# Fitting a minibinder to a Pseudomonas histidine kinase

The surface this binder covers on a Pseudomonas histidine kinase centres on a helix with exposed hydrophobic side chains. Beside it runs a strand whose backbone is open to hydrogen bonding, with acidic residues nearby.

Target sequence: MHQPYVLIHQARPSHQILLHQALNAQGMFHVRISETSADLDACLNADHRPDLLILDHAMPTRAGLALLEQQHRTRALLFVGQATPERRNLAQEARNRGLWVLAELPWPLSMPSLQRALQALQVRPWRRIQTVTSAPHAH

The starting binder, 79 residues long: SRRRERERRRRRERILRLLRELLRRNGRTMPEDELREIARAAEEWERERRAQGLPPVDDEEIVKALLALVLSRIERRSA

Structure prediction before any mutation:
């Protein structure tokens, strides 16, 4: 299995479809969708762990923080959606914990921005994180 | 307004018919309320495609795009 394993955890089915189709358009076909917290926990505790976990940026803070305690089990995170202003920024919390956050992407999804984030995934661990090396902000 | 509602309902019913046929041919089933949720998600997906300037898709392409979500839900419940 040489393709990255991507796990999508998003609350809305329309967003799950959009992300799955966008990943397929980028040549990523090892994609699973996790809809519930229990299903997410099962996927993250399985022997074959995701290389990329795509999280709903608007997920409840408590659930998000609990998830971040486990995320040393994945290589990278991608947050899609809008963080609630009243809540802690889960992407920033992940960064504070030393986790690799490829990007924070809002809806509607920018395909160029997604492509740039996914390209960074292809070059780790023996290369620099390209999102950190002053790549332009592309949409 | 009633006209747009009828047209949306008619399209949703076509998508549902195609999804049911696809499931039947593959020996699978899914509760009707989940199928209707998935069909509504397809409508939202199309609106977001138009907002991004992407070309429209026909009903067969919609059903194909939904297949991954449908199979994921069946696998999670069956496994």
């Amino acid at each position: 299995m040489h393709q990255p394993y991507v796990l999508i955890h998003q609350a809305r089915p329309s967003h799950q479809i959009l992300l799955h189709q966008a990943l397929n358009a980028q040549g990523m076909f090892h994609v699973r969708i996790s809809e519930t917290s229990a299903d997410l926990d099962a996927c993250l505790n399985a022997d074959h762990r995701p290389d990329l976990l795509i999280l709903d940026h608007a997920m409840p803070t408590r659930a998000g923080l609990a998830l971040l305690e486990q995320q040393h089990r994945t290589r990278a995170l991608l947050f899609v959606g809008q963080a609630t202003p009243e809540r802690r920024n889960l992407a920033q919390e992940a960064r504070n914990r030393g986790l690799w956050v490829l990007a924070e992407l809002p809806w509607p999804l920018s395909m160029p921005s997604l492509q740039r984030a996914l390209q960074a995934l292809q070059v780790r661990p023996w290369r620099r994180i390209q999102t950190v090396t002053s790549a332009p902000h592309a949409h | 307004s009633r006209r747009r509602e009828r047209e949306r309902r008619r399209r949703r019913e076509r998508i549902l018919r195609l999804l049911r046929e696809l499931l039947r041919r593959n020996g699978r089933t899914m509760p009707e309320d989940e199928l209707r949720e998935i069909a509504r998600a397809a409508e939202e997906w199309e609106r977001e495609r138009r907002a991004q300037g992407l070309p429209p898709v026909d009903d067969e392409e919609i059903v194909k795009a939904l297949l991954a979500l449908v199979l994921s839900r069946i696998e999670r419940r069956s496994a």

All the structures and binding effects here come from computation, not from measurement at the bench.

At the start, the binder's second helix rests W45 on target I17 and L18 and pairs E44 with target R12. Its third helix sets L69 against target I17 and I33, and the following loop offers arginines to target E35 and D39. Each mutant is built on the current lead, initially this design, and compared with it. Replacements are always in the binder.

## Mutant 1

Q: Would R76→K likely compromise the binder's hold on the target?

A: Unlikely; the predicted hold stays about the same. In the binder's last loop, arginine forms a salt bridge with target D39. Lysine still touches D39 but pairs with target E35, so either positive side chain seems to suit this acidic patch. The current lead is unchanged.

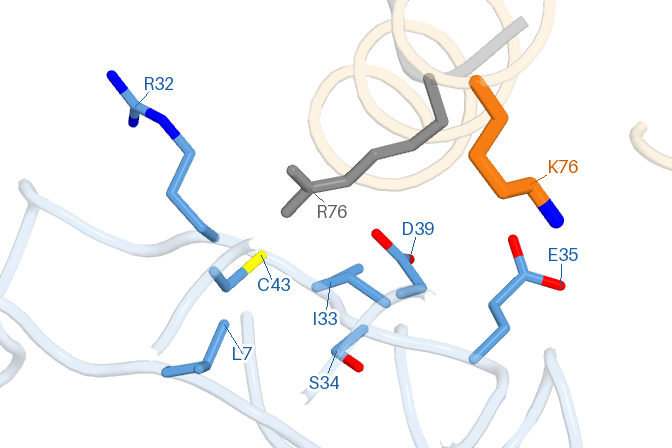
R76→K near target E35 and D39, with the old side chain gray, the new one orange and target residues blue. The close-ups each come from a single predicted structure, whose polar contacts are dashed; the text goes by what most predictions agree on, which may be fewer bonds.

## Mutant 2

Q: Is binding better after A65→Q, or not?

A: Not. It's predicted to be worse. Alanine on the third helix sits against target Q21, and glutamine may be too long for that space. The mutant cannot be placed reliably, so no new contacts confirm this.

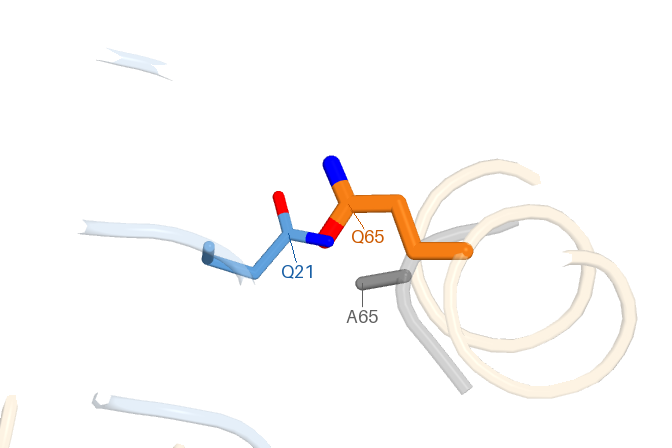
A65→Q beside target Q21, with the mutant laid onto the earlier design's pose.

## Mutant 3

Q: L66→F with L69→R: keep or toss, binding-wise?

A: Toss; predicted binding worsens. Both third-helix leucines touch target I17, and L69 also reaches target I33. The mutant has no dependable position on the target. A bulkier ring, a charge on a greasy patch, or both could be responsible.

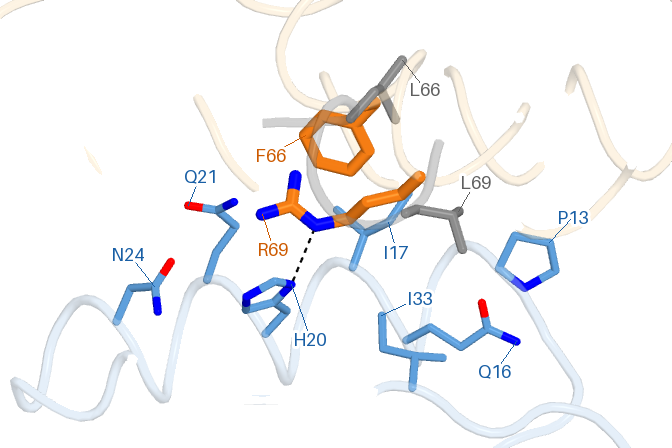
L66→F and L69→R around target I17, Q21 and I33.

## Mutant 4

Q: If W45→I went into the binder, would the complex be more or less stable?

A: About equally stable, as modelled. Tryptophan covers target I17 and L18, while isoleucine meets target I17 and Q21 with the binder seated differently. A smaller hydrophobic residue appears tolerable, but the current lead keeps W45.

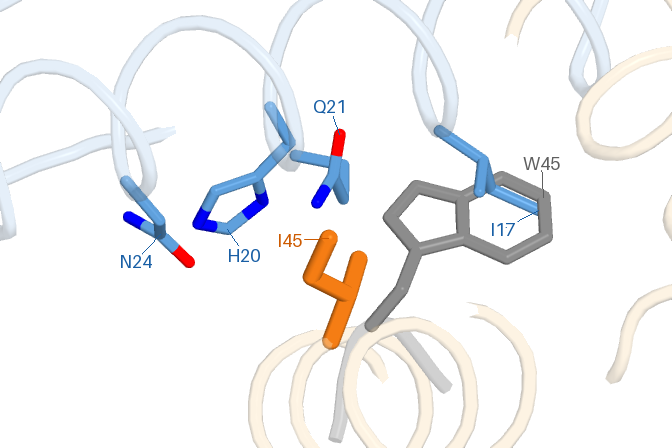
W45→I near target I17 and Q21, with the old binder laid onto the new pose.

## Mutant 5

Q: Would E37→D with L69→S likely compromise the hold?

A: Yes, a weaker hold is predicted. E37 on the second helix touches target P13, and L69 covers target I17 and I33. With both shortened, the binder's placement is uncertain. Lost hydrophobic cover at 69 is a plausible cause, though the pair cannot be separated.

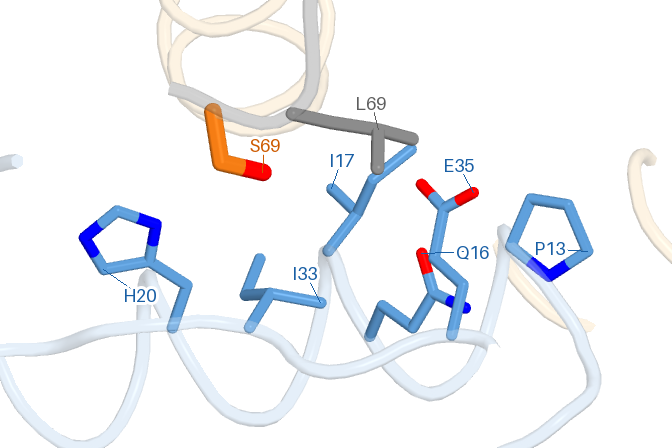
L69→S beside target I17 and I33.

## Mutant 6

Q: Is binding better after R6→E, A68→R and R76→K, or not?

A: Not. It's computed to be worse, with no convincing arrangement. R6 on the first helix has no steady target contact, A68 on the third lies against target H20, and R76 pairs with target D39. Since R76→K alone changes little, suspicion falls on the other two.

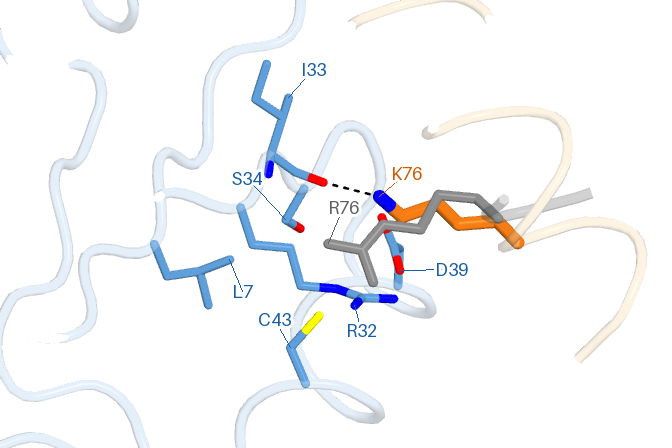
R76→K near target S34, D39 and C43.

## Mutant 7

Q: A68→R alone: keep or toss?

A: Toss; expected binding worsens, and the binder again has no clear seat. Alanine's methyl group fits against target H20, where a long, charged arginine may be hard to accommodate. This replacement could account for the previous result.

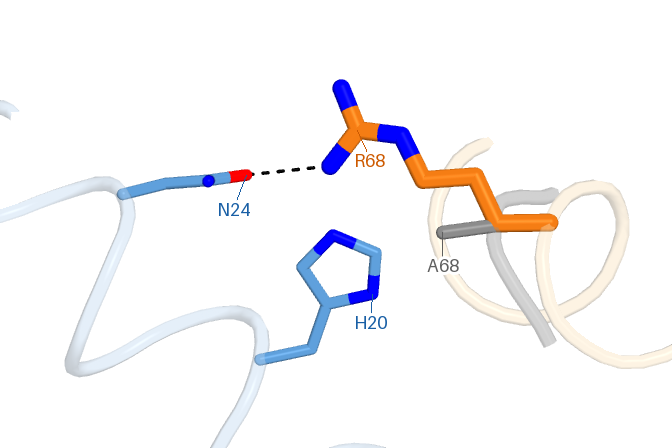
A68→R beside target H20 and N24.

## Mutant 8

Q: With A68→R and S72→A, would the complex be more or less stable?

A: Less stable, by prediction. S72 ends the third helix and hydrogen bonds to the backbone of target I33. Alanine lacks its hydroxyl, but the mutant's contacts are uncertain, and A68→R hurts on its own, so this says little about position 72.

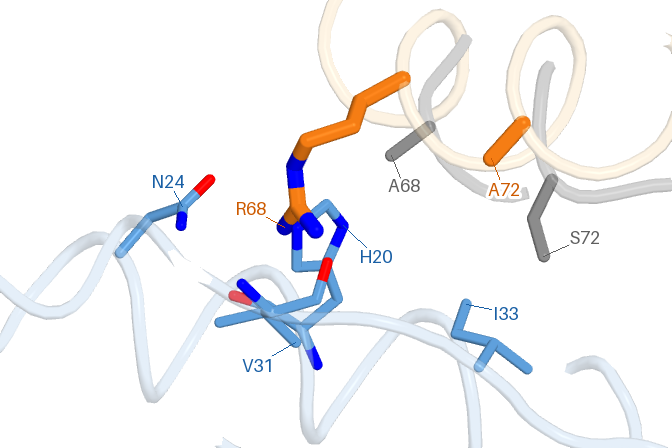
A68→R and S72→A near target H20 and I33, with the mutant laid onto the earlier design's pose.

## Mutant 9

Q: Would L69→Y likely compromise the hold?

A: Unlikely; the hold is predicted to tighten, and this becomes the current lead. Tyrosine keeps leucine's contacts with target I17 and I33, then adds packing and a hydrogen bond with target Q16. A hydrophobic ring with a polar tip seems well matched to this mixed surface. Elsewhere, binder L54 gains target M111, while binder E37 and E48 lose their packing.

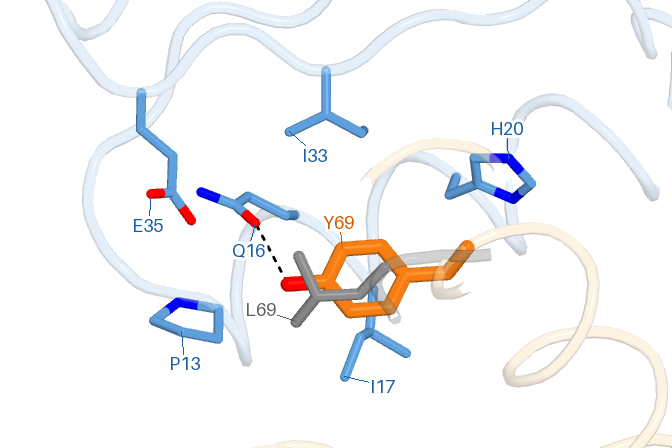
L69→Y among target Q16, I17 and I33.

## Mutant 10

Q: Is binding better after W45→F with D59→E, or not?

A: Not better; predicted binding is about the same, and neither is carried forward. Phenylalanine covers target I17, L18 and Q21, just as tryptophan does in the current lead. Position 59, on the third helix, makes no lasting contact with either acid in place.

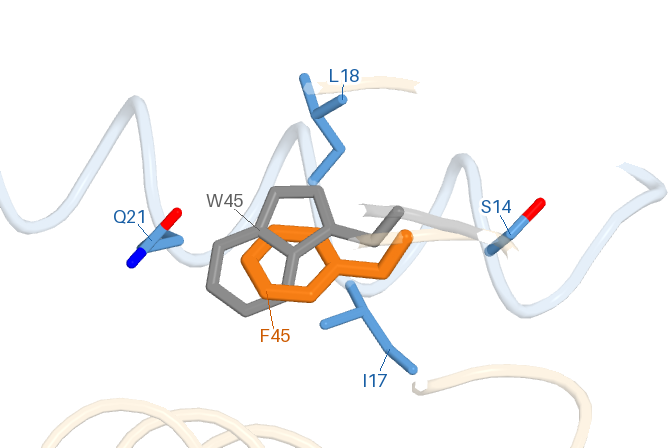
W45→F beside target I17, L18 and Q21.

## Mutant 11

Q: W45→M with S72→A: keep or toss?

A: Keep; modelled binding improves, and both join the current lead. Methionine retains target I17 and L18 but gives up Q21. S72 only grazes the target strand by this stage, whereas A72 nestles against I33 and makes backbone hydrogen bonds to R32 and I33. Binder I74 also bonds to the I33 backbone and touches target S34 and D39.

Closer pairing with the strand may outweigh losses such as binder Q52's hydrogen bond to target L109, but neither replacement can claim sole credit.

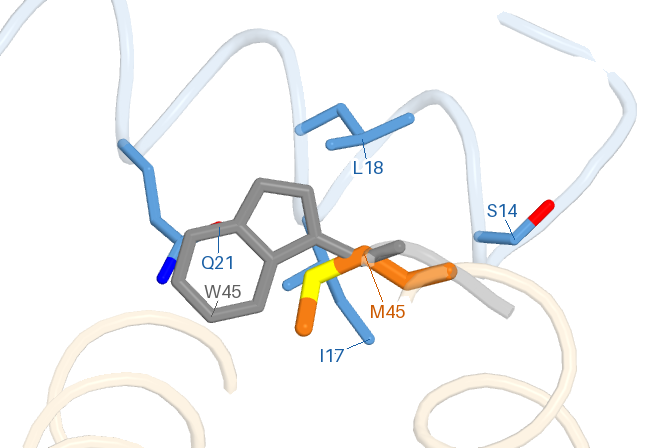
W45→M beside target I17 and L18.

## Mutant 12

Q: With Q52→E and R73→V, would the complex be more or less stable?

A: Far less stable, as computed, with no trustworthy placement. Q52 on the second helix touches target P108, while loop residue R73 lies on target I33 and forms a salt bridge with E35. Valine cannot make that bridge, and glutamate brings charge beside a nonpolar proline. Either could be costly.

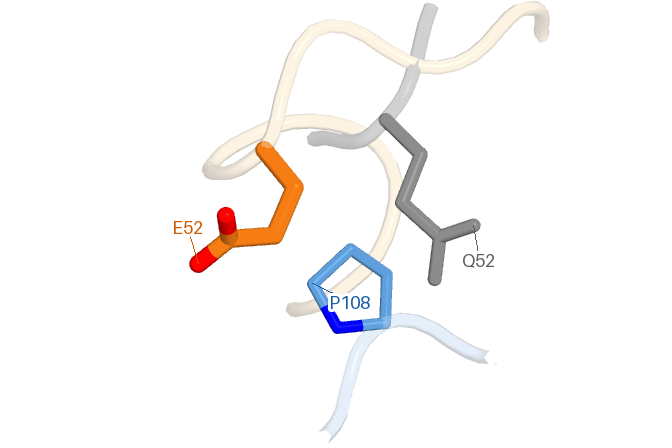
Q52→E beside target P108.

## Mutant 13

Q: Would R25→E, M45→F and I74→R likely compromise the hold?

A: Yes, the modelled hold weakens, and the binder sits differently. I74 spans target R32, I33, S34, D39 and C43, but arginine finds no steady partner. Residue 45 moves from target I17 and L18 to Q16, I17 and I33, and first-helix position 25 stays outside the interface. Phenylalanine is tolerated in mutant 10, making I74→R the likeliest, though unproven, cause.

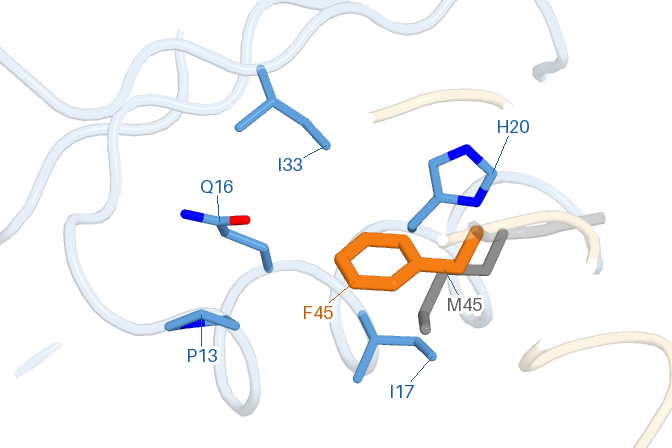
M45→F near target Q16, I17 and I33, with the old binder laid onto the new pose.

## Mutant 14

Q: Is binding better after Q52→M, or not?

A: Far better, by prediction, and this becomes the current lead. Glutamine rests only on target P108, while methionine reaches L18, P108, L109 and M111. Its flexible, nonpolar chain probably fills a hydrophobic patch that a polar amide serves poorly. Binder L54 also regains target M111.

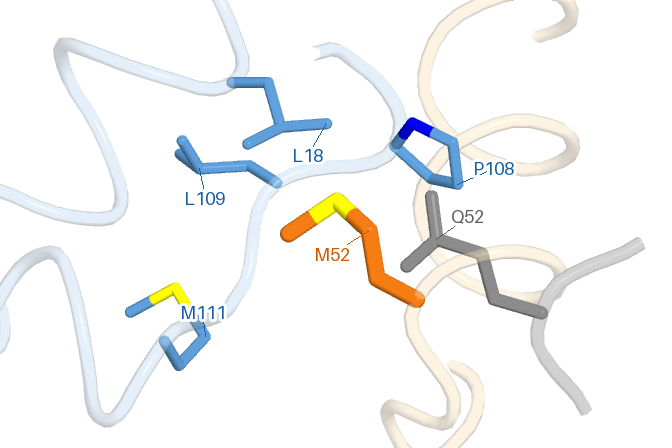
Q52→M among target L18, P108, L109 and M111.

## Mutant 15

Q: A68→R in this new background: keep or toss?

A: Toss; predicted binding is far worse. Alanine now only brushes target H20 and N24, and arginine makes no steady contact. The binder shifts, pulling its Y69 off target Q16 and its M52 off target M111. Even a position with little contact may lack room for something larger.

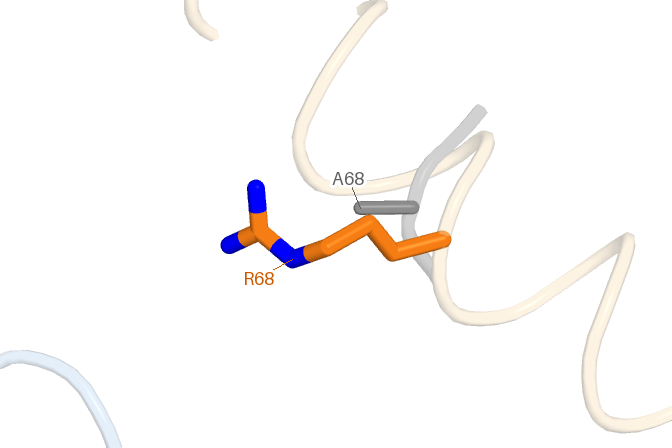
A68→R, with the old binder laid onto the new pose.

## Mutant 16

Q: With R40→V, E48→L and E75→G, would the complex be more or less stable?

A: More stable, as modelled, so all three enter the current lead. On the second helix, E48 merely skims target H15, L18 and W107, whereas leucine settles on L18. Position 40 has no steady contact before or after. In the loop, E75 lacks a partner, G75 lightly touches target D39, and neighbouring I74 gains packing against target I33. The leucine pairing is an appealing explanation, but it is not tested alone.

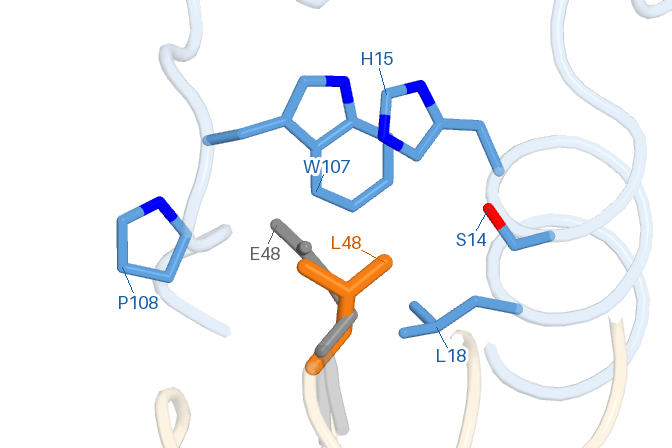
E48→L near target H15, L18 and W107.

## Mutant 17

Q: Would Y69→E likely compromise the hold?

A: Yes, the predicted hold is far weaker, so tyrosine stays. Glutamate keeps target I17 but loses I33 and the hydrogen bond to Q16. The binder shifts, costing its M52 the contact with target L18 and its A72 the bond to target R32. A charged group seems a poor substitute for the ring.

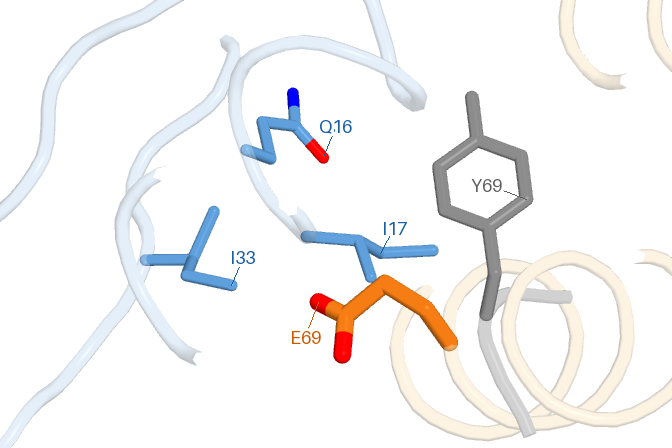
Y69→E near target Q16, I17 and I33, with the old binder laid onto the new pose.

## What this target wants

The best design is mutant 16, carrying R40→V, W45→M, E48→L, Q52→M, L69→Y, S72→A and E75→G. It is predicted to bind far better than the start, with a confidently modelled interface.

Final sequence: SRRRERERRRRRERILRLLRELLRRNGRTMPEDELREIAVAAEEMERLRRAMGLPPVDDEEIVKALLAYVLARIGRRSA

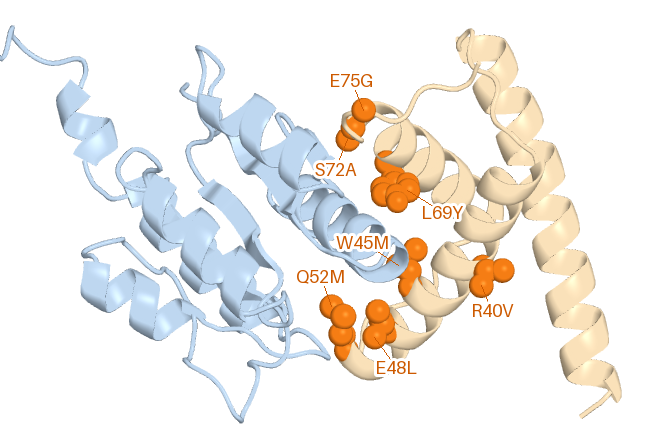
The final complex, with the target pale blue, the binder pale orange and side chains that differ from the start as orange spheres.

The predictions most clearly favor two binder residues: methionine at 52, against target L18, P108, L109 and M111, and tyrosine at 69, across target Q16, I17 and I33. Hydrophobic side chains at 45, 48 and 66 cover the target helix, and 45 accepts several shapes.

With less direct evidence, they favor a small residue at binder position 72 and isoleucine at 74, whose backbones pair with target I33. Around that core, positive side chains at 73 and 76 meet target E35, and binder E44 meets target R12.

They argue for keeping alanine at binder positions 65 and 68, and against glutamate at 69. Arginine or serine at 69, charge at 52 or 74, and valine at 73 also look risky, though each appears only alongside other replacements.